How does a protein grip a helical surface where glutamines and charged side chains, all comfortable in water, lie among tyrosines and aliphatic groups? Covering the nonpolar parts can pay, but burying a polar group costs energy unless it finds a new partner. That is the problem facing a nanobody (VHH) against this site on a bacterial DUF1844 domain-containing protein.

The target sequence, which may be one domain of the protein: MAQQQHTDQALFTALLFSLHAAGMQQLGKIMNPLTGEVERDLEQAQATIEMLEMIKRKTAGNLVENENKLLARLLYELQMNYVEEAGKDQKSGTDPTSSGTTTSDTAQDKT

The starting nanobody: QVQLVESGGGLVQAGGSLTLSCVASGRTLRFAVVGWFRQAPGKEREFVAAINGLDGSTNYADSVKGRFTISRDDAKNTVYLQMNSLKPEETAVYYCAAVYAANTPTRAEEYAYWGQGTQVTVSS

Predicted complex (target, then binder):
């Protein structure tokens, strides 16, 4: 029993770090070791985050304290990096009524 | 990117209830902040409610607290606004808006994606 718990803790930790690394690659935060490129894929990053969220739900009540803390921290890091990367793709907020104007471009910042 | 479509507006008597829906396409709202704003004729657009996809936290304008409830259904990529005990002064076009941010903004200029709006009319 104690031997299996130690083995499971090591395997669980390795799984969490593997998924975290995959998510960070997909967010463009580290190089993909297979391609040698830094490539961003937010759909894959979303899927990786959702997989960790599923793991958190299915393991609820069965993790030791250090495992819970690690999972929560790694998941939070991916979520915050996702928000940061998705935020880079979005426009500054605009009211719907600001459209319909032929853009004189810089005038958008004044309104 | 993200396209937002509101539905569920219409005519309702004062004291009545109405549920608005905001359906997104293009990208998940799972990690976004989604807000509802409204604009009455001749008035400025005002904040109504928002929900943060990361932690589920919500923010409500004081004028609607206790009467309105914002919620989400991630499987349908949809955010709802349940409006109870409606008042005639809540007649307005209601807009859904979204942004990817860590906080839960209440100002319209902080939102990046906007729907076209749905009319809500509350008769006395």

All structures and binding effects here are computed predictions, not measurements. Numbering runs sequentially along each chain rather than by an antibody scheme. Each variant is compared with the template, the best design so far. Residues belong to the nanobody unless identified as the target's.

What happens if we mutate Arg30 to Gly, Leu54 to Trp, Tyr100 to Phe and Glu109 to Trp? Arg30 in CDR1 forms a salt bridge with target Glu53, and Leu54 in CDR2 rests on target Gln79 and Val83. In CDR3, Tyr100 lies against target Tyr82 and Ala86 and has a backbone hydrogen bond to target Gln90, while Glu109 has no steady partner.

Prediction: Binding weakens greatly, and the variant cannot be placed reliably on the target. Losing the salt bridge may contribute, but four simultaneous mutations obscure the cause.

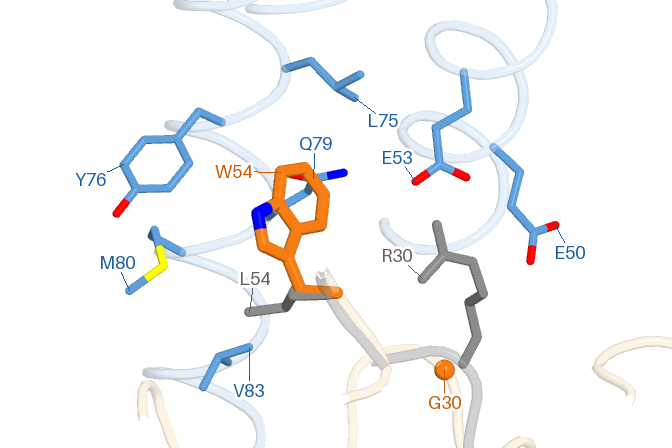
Leu54 to Trp and Arg30 to Gly, laid onto the template's pose near target Glu53, Gln79 and Val83, with old side chains gray, new ones orange and target residues blue. Throughout, dashed lines are the polar contacts of just the one model drawn; the text counts only contacts that most of the models share.

Suppose Tyr100 to Phe comes instead with Thr28 to Gly, Glu109 to Pro and Tyr113 to Val? Thr28 in CDR1 touches target Gln46, and Tyr113 in CDR3 touches target Gln90.

Prediction: This set strongly destabilizes the complex, leaving no dependable pose. Two contacting side chains shrink, and glycine and proline may also alter the shapes of the loops.

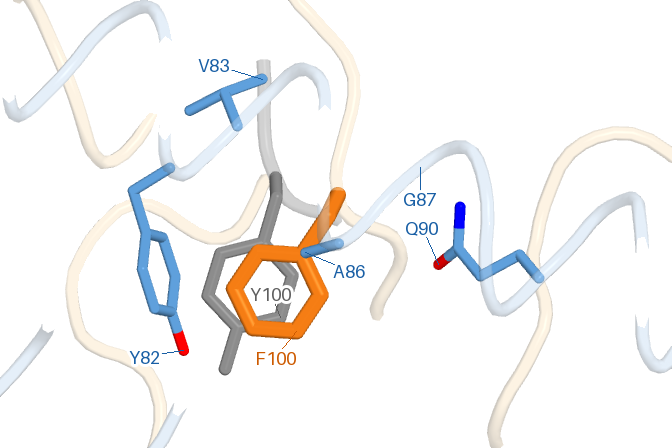
Tyr100 to Phe beside target Tyr82, Ala86 and Gln90.

How about pairing Leu54 to Trp with Ala101 to Arg? Leu54 lies on target Gln79 and Val83, and Ala101 in CDR3 just grazes that same valine.

Prediction: The pair weakens binding. No clear pose emerges, so we cannot tell whether one of the larger side chains is responsible or both are.

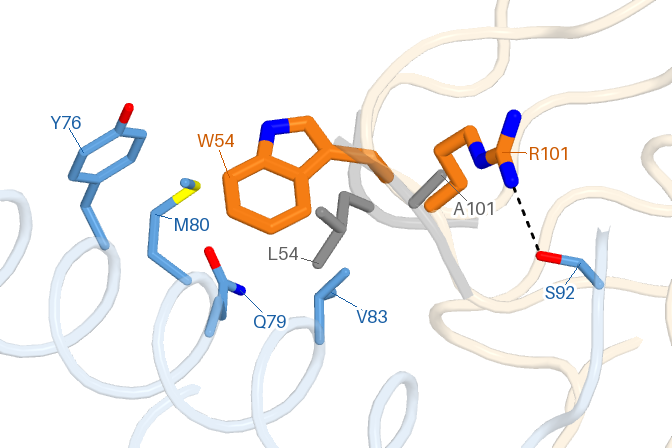
Leu54 to Trp and Ala101 to Arg, with target Tyr76, Gln79, Met80 and Val83.

What follows from Arg27 to Tyr together with Tyr113 to Gly? Arg27 in CDR1 makes a salt bridge with target Asp89, while Tyr113 leans on target Gln90.

Prediction: The complex is much less stable, and its geometry is uncertain. Removing a charge pair and a contacting ring plausibly costs two points of attachment.

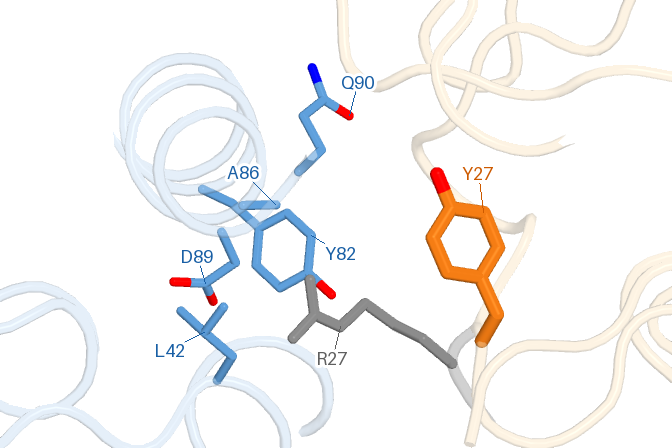
Arg27 to Tyr, overlaid on the template's pose near target Tyr82, Ala86 and Asp89.

And if the only mutation is Arg27 to Ile, at the position that pairs with target Asp89?

Prediction: This alone greatly weakens binding, with no reliable pose. Isoleucine cannot pair with a carboxylate, which suggests that the starting arrangement depends on arginine's charge or reach.

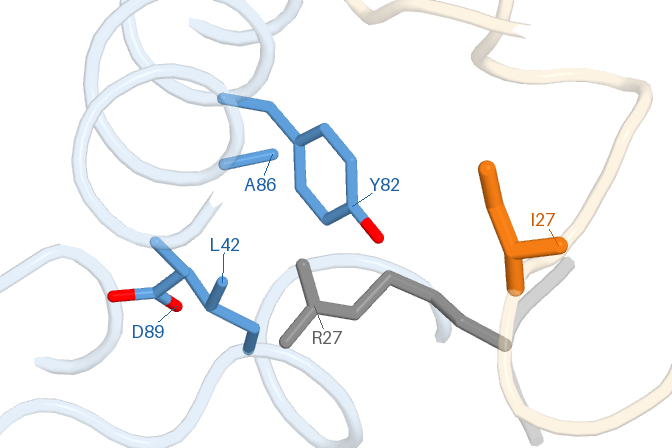
Arg27 to Ile, placed on the template's pose beside target Leu42, Tyr82, Ala86 and Asp89.

What do two serines do, introduced as Gly53 to Ser and Val99 to Ser? Gly53 in CDR2 has no lasting target contact, and Val99 in CDR3 only brushes target Gln90.

Prediction: Together they destabilize the complex, and the nanobody has no well-defined placement. The sparse original contacts do not explain this result.

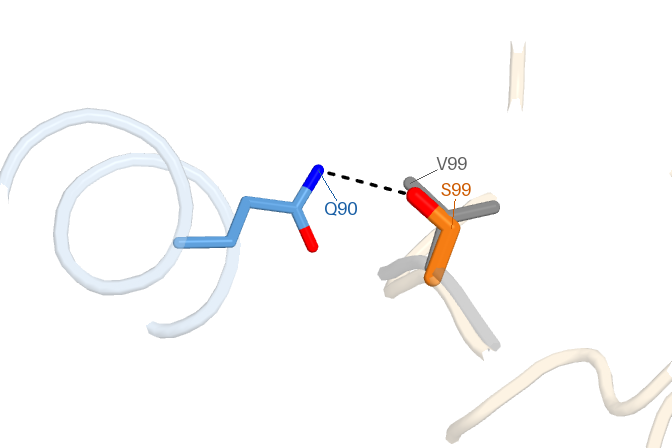
Val99 to Ser next to target Gln90.

How does the template respond to Leu54 to Val, Tyr100 to Arg, Glu109 to Asp and Tyr111 to Val? Leu54 and Tyr100 lie along the target helix from Gln79 to Gln90, whereas the other two, both in CDR3, make no steady contact with the target.

Prediction: Binding is far weaker, and no trustworthy pose results. Shortening the leucine and exchanging a ring for a charge could both disturb packing along the helix.

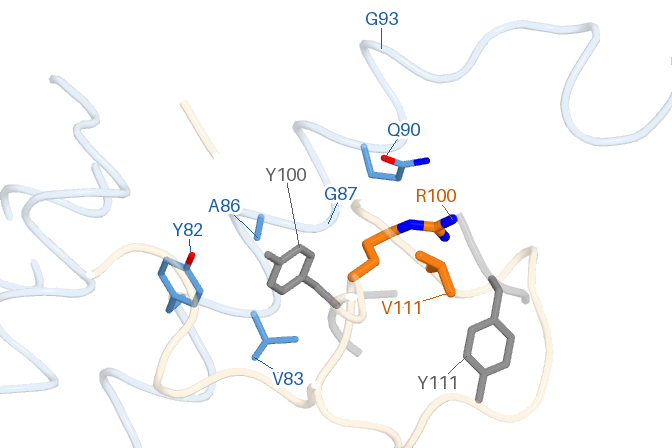
Tyr100 to Arg and Tyr111 to Val, with target Tyr82, Ala86 and Gln90.

What would you expect from Phe31 to Leu, Tyr100 to Pro, Ala101 to Gly and Ala112 to Thr? Phe31 in CDR1 sits against target Gln46, Ile49 and Tyr82. In CDR3, Tyr100 meets target Tyr82, Ala86 and Gln90, Ala101 skims target Val83, and Ala112 touches target Gln90.

Prediction: The mutations severely destabilize the complex, whose pose is unresolved. Proline removes a ring and a backbone NH, so it is a reasonable suspect, though its effect is not isolated.

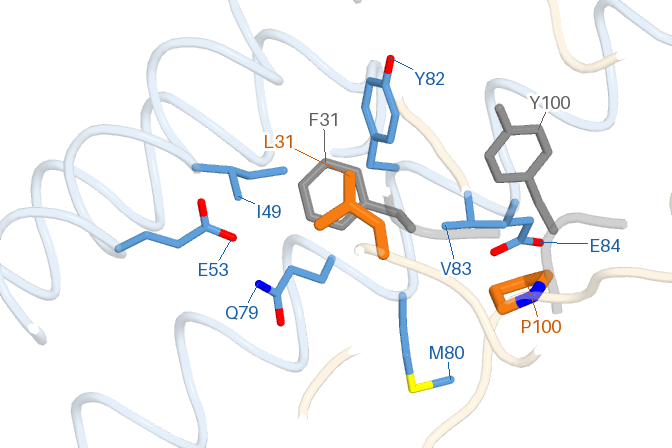
Phe31 to Leu and Tyr100 to Pro near target Ile49, Gln79, Tyr82 and Val83.

What if Phe31 to Leu is joined by Thr28 to Arg, Val99 to Thr and Ala102 to His? Phe31 and Thr28 share target Gln46 as a partner. In CDR3, Val99 lightly contacts target Gln90, and Ala102 scarcely reaches target Met80 and Val83.

Prediction: This combination strengthens binding and becomes the template. In a shifted pose, Arg28 touches target Gln46 and forms a salt bridge with target Glu50, Leu31 lies on target Gln79 and Tyr82, and Thr99 hydrogen-bonds to target Gln90. His102 fits against target Met80, Val83 and Glu84, hydrogen-bonding to the methionine's backbone. Leu54 also gains target Met80, while Arg27 loses its salt bridge. The new polar partnerships and packing probably outweigh that loss, although no single mutation can take the credit.

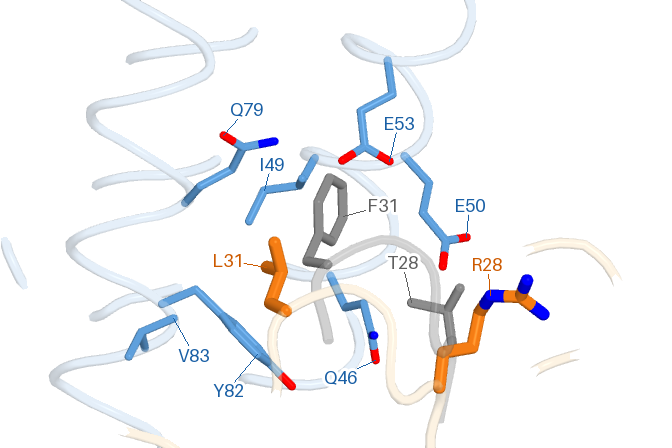
Phe31 to Leu and Thr28 to Arg among target Gln46, Glu50, Gln79 and Tyr82.

What does Arg30 to Phe do to this new template, where the arginine forms a salt bridge with target Glu53?

Prediction: The mutation stabilizes the complex and is carried forward. The pose shifts again, with Phe30 settling against target Gln46, Ile49, Glu50 and Tyr82, and Leu31 reaching target Val83. A ring can cover both nonpolar side chains and the carbon stems of polar ones. Here that seems worth more than a salt bridge, which must compete with water.

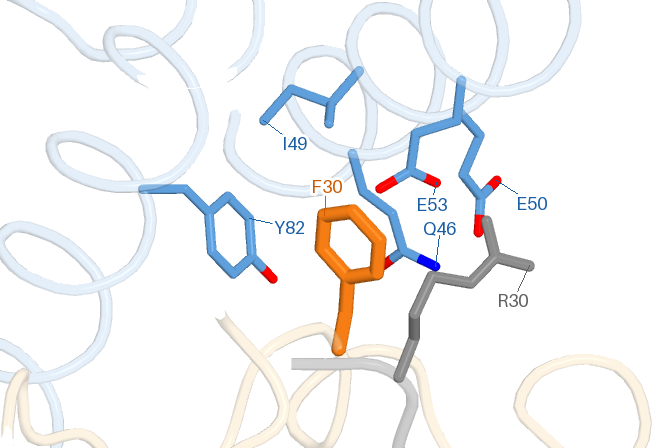
Arg30 to Phe with target Gln46, Ile49, Glu50, Glu53 and Tyr82.

Where do Phe30 to Arg and His102 to Ala take us? Phe30 covers the patch around target Ile49, and His102 engages target Met80, Val83 and Glu84.

Prediction: Restoring these two starting residues weakens binding. As the pose shifts, Arg30 regains target Glu53, Ala102 makes only glancing contact, and Leu31 trades target Val83 for target Ile49. This agrees with the advantage of phenylalanine at position 30, but leaves histidine's separate contribution unsettled.

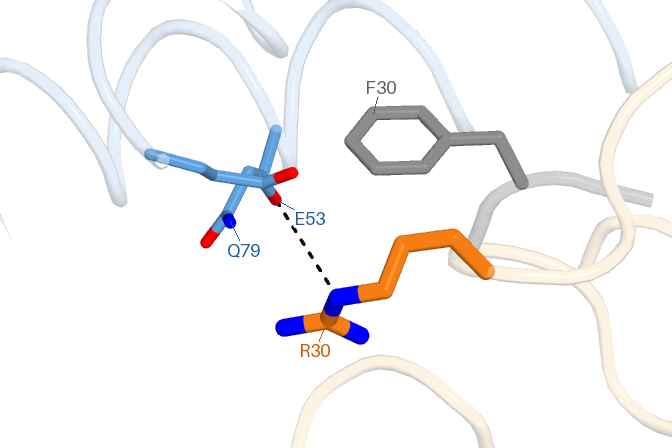
Phe30 to Arg near target Glu53 and Gln79, with the template laid onto the variant's pose.

What comes of Ala32 to Met plus Leu54 to Trp? Ala32 in CDR1 has no steady target partner, and Leu54 now rests on target Tyr76, Gln79 and Met80.

Prediction: Binding strengthens, and both mutations enter the template. Trp54 keeps the same three partners, Met32 grazes target Gln90, and Leu31 loses target Val83. The broad indole may cover its patch more fully, though methionine could contribute too. Trp54 also appears in two earlier variants with weaker predicted binding, so the accompanying mutations or the pose probably matter.

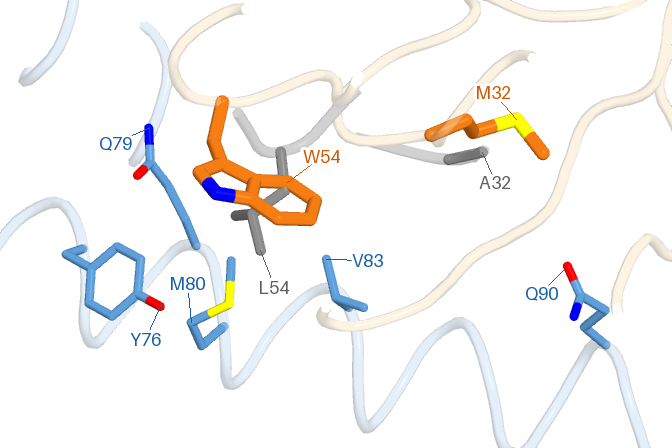
Leu54 to Trp and Ala32 to Met, with target Tyr76, Gln79, Met80 and Gln90.

How do Arg27 to Tyr and Tyr100 to Phe fare here? Arg27 now lacks a steady target contact. Tyr100 lies against target Tyr82, Val83, Ala86 and Gln90, keeping its backbone hydrogen bond to the last.

Prediction: The pair sharply destabilizes the complex. Tyr27 finds no lasting partner, and Phe100 retains everything except the contact with target Val83. So small a contact change hardly explains so large an effect. The tyrosine hydroxyl may matter, or the arginine's charge near an acidic surface, but this variant cannot separate them.

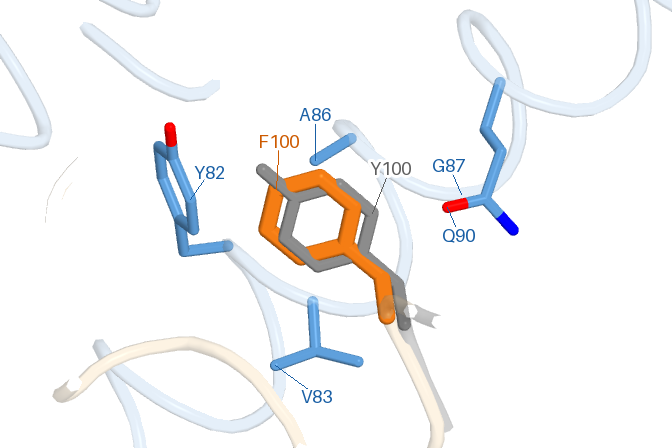
Tyr100 to Phe alongside target Tyr82, Val83, Ala86 and Gln90.

What about Phe30 to Arg with Tyr100 to Leu? Both rings touch target Tyr82, with Phe30 extending to target Ile49 and Tyr100 to target Ala86.

Prediction: Binding weakens drastically, and no pose can be assigned with confidence. Arginine is already the less favored choice at position 30, and replacing a second flat ring probably compounds the loss of packing.

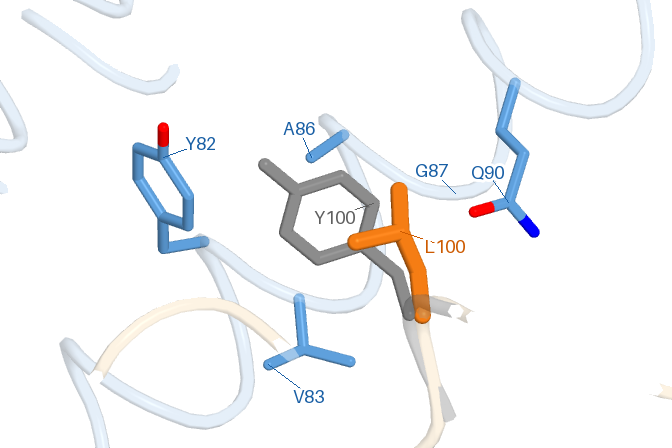
Tyr100 to Leu, superimposed on the template's pose near target Tyr82, Val83, Ala86 and Gln90.

Suppose we combine Arg27 to Tyr, Phe30 to Ile, Trp54 to Tyr and Tyr113 to Leu? Arg27 has no regular partner, Phe30 covers the target's Ile49 patch, Trp54 meets target Tyr76, Gln79 and Met80, and Tyr113 touches target Gln90.

Prediction: The complex is greatly destabilized and adopts a different pose. Tyr27 brushes target Gln46 and Tyr82, Ile30 only skims target Glu50, Tyr54 moves to target Arg57, and Leu113 rests on target Ala86 and Gln90. Positions 30 and 54 both give up their former packing, a likely source of the penalty.

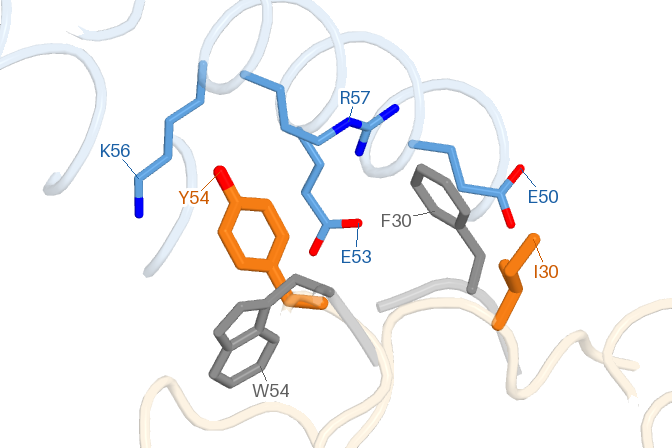
Trp54 to Tyr and Phe30 to Ile near target Glu50 and Arg57, with the template laid onto the variant's pose.

What is the effect of Leu31 to Ser alone, where leucine lies on target Gln79 and Tyr82?

Prediction: Binding becomes much weaker. Ser31 hydrogen-bonds to target Gln79 and still touches target Tyr82, but it covers less surface and is costlier to remove from water. The added hydrogen bond apparently cannot replace leucine's nonpolar bulk.

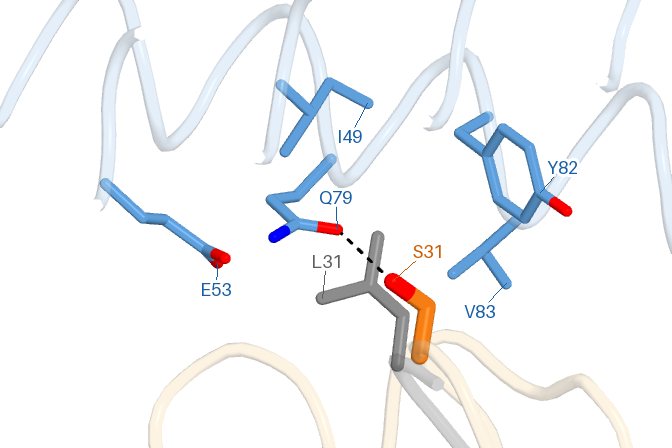
Leu31 to Ser beside target Gln79, Tyr82 and Val83.

The best design overall therefore carries Thr28 to Arg, Arg30 to Phe, Phe31 to Leu, Ala32 to Met, Leu54 to Trp, Val99 to Thr and Ala102 to His. It is predicted to bind far more strongly than the starting nanobody, with a confidently modelled interface.

Its sequence: QVQLVESGGGLVQAGGSLTLSCVASGRRLFLMVVGWFRQAPGKEREFVAAINGWDGSTNYADSVKGRFTISRDDAKNTVYLQMNSLKPEETAVYYCAATYAHNTPTRAEEYAYWGQGTQVTVSS

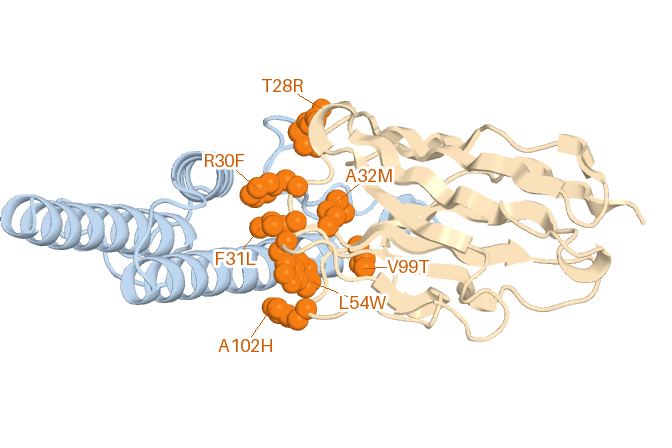
The whole final complex, with the target pale blue, the nanobody pale orange and side chains that differ from the start as orange spheres.

What, then, does this target want from a binder? The predictions favor broad packing across its helices: an aromatic Phe30 over target Ile49 and Tyr82, a nonpolar Leu31 against target Gln79 and Tyr82, a large Trp54 over target Tyr76 and Met80, and Tyr100 along target Tyr82, Val83 and Ala86. Hydrogen bonds accompany that packing, from His102 to the target's Met80 backbone and from Thr99 and Tyr100 to target Gln90, which Ala112 and Tyr113 also touch. Single mutations support the choices at positions 30 and 31, while the others rest on combinations.

The predictions argue against a small polar residue at position 31, and against trading the ring at position 30 for a salt bridge. They also favor keeping Arg27, Tyr100 and Tyr113, since every variant replacing one is predicted to bind much more weakly, although only Arg27 is tested alone, and only in the starting design.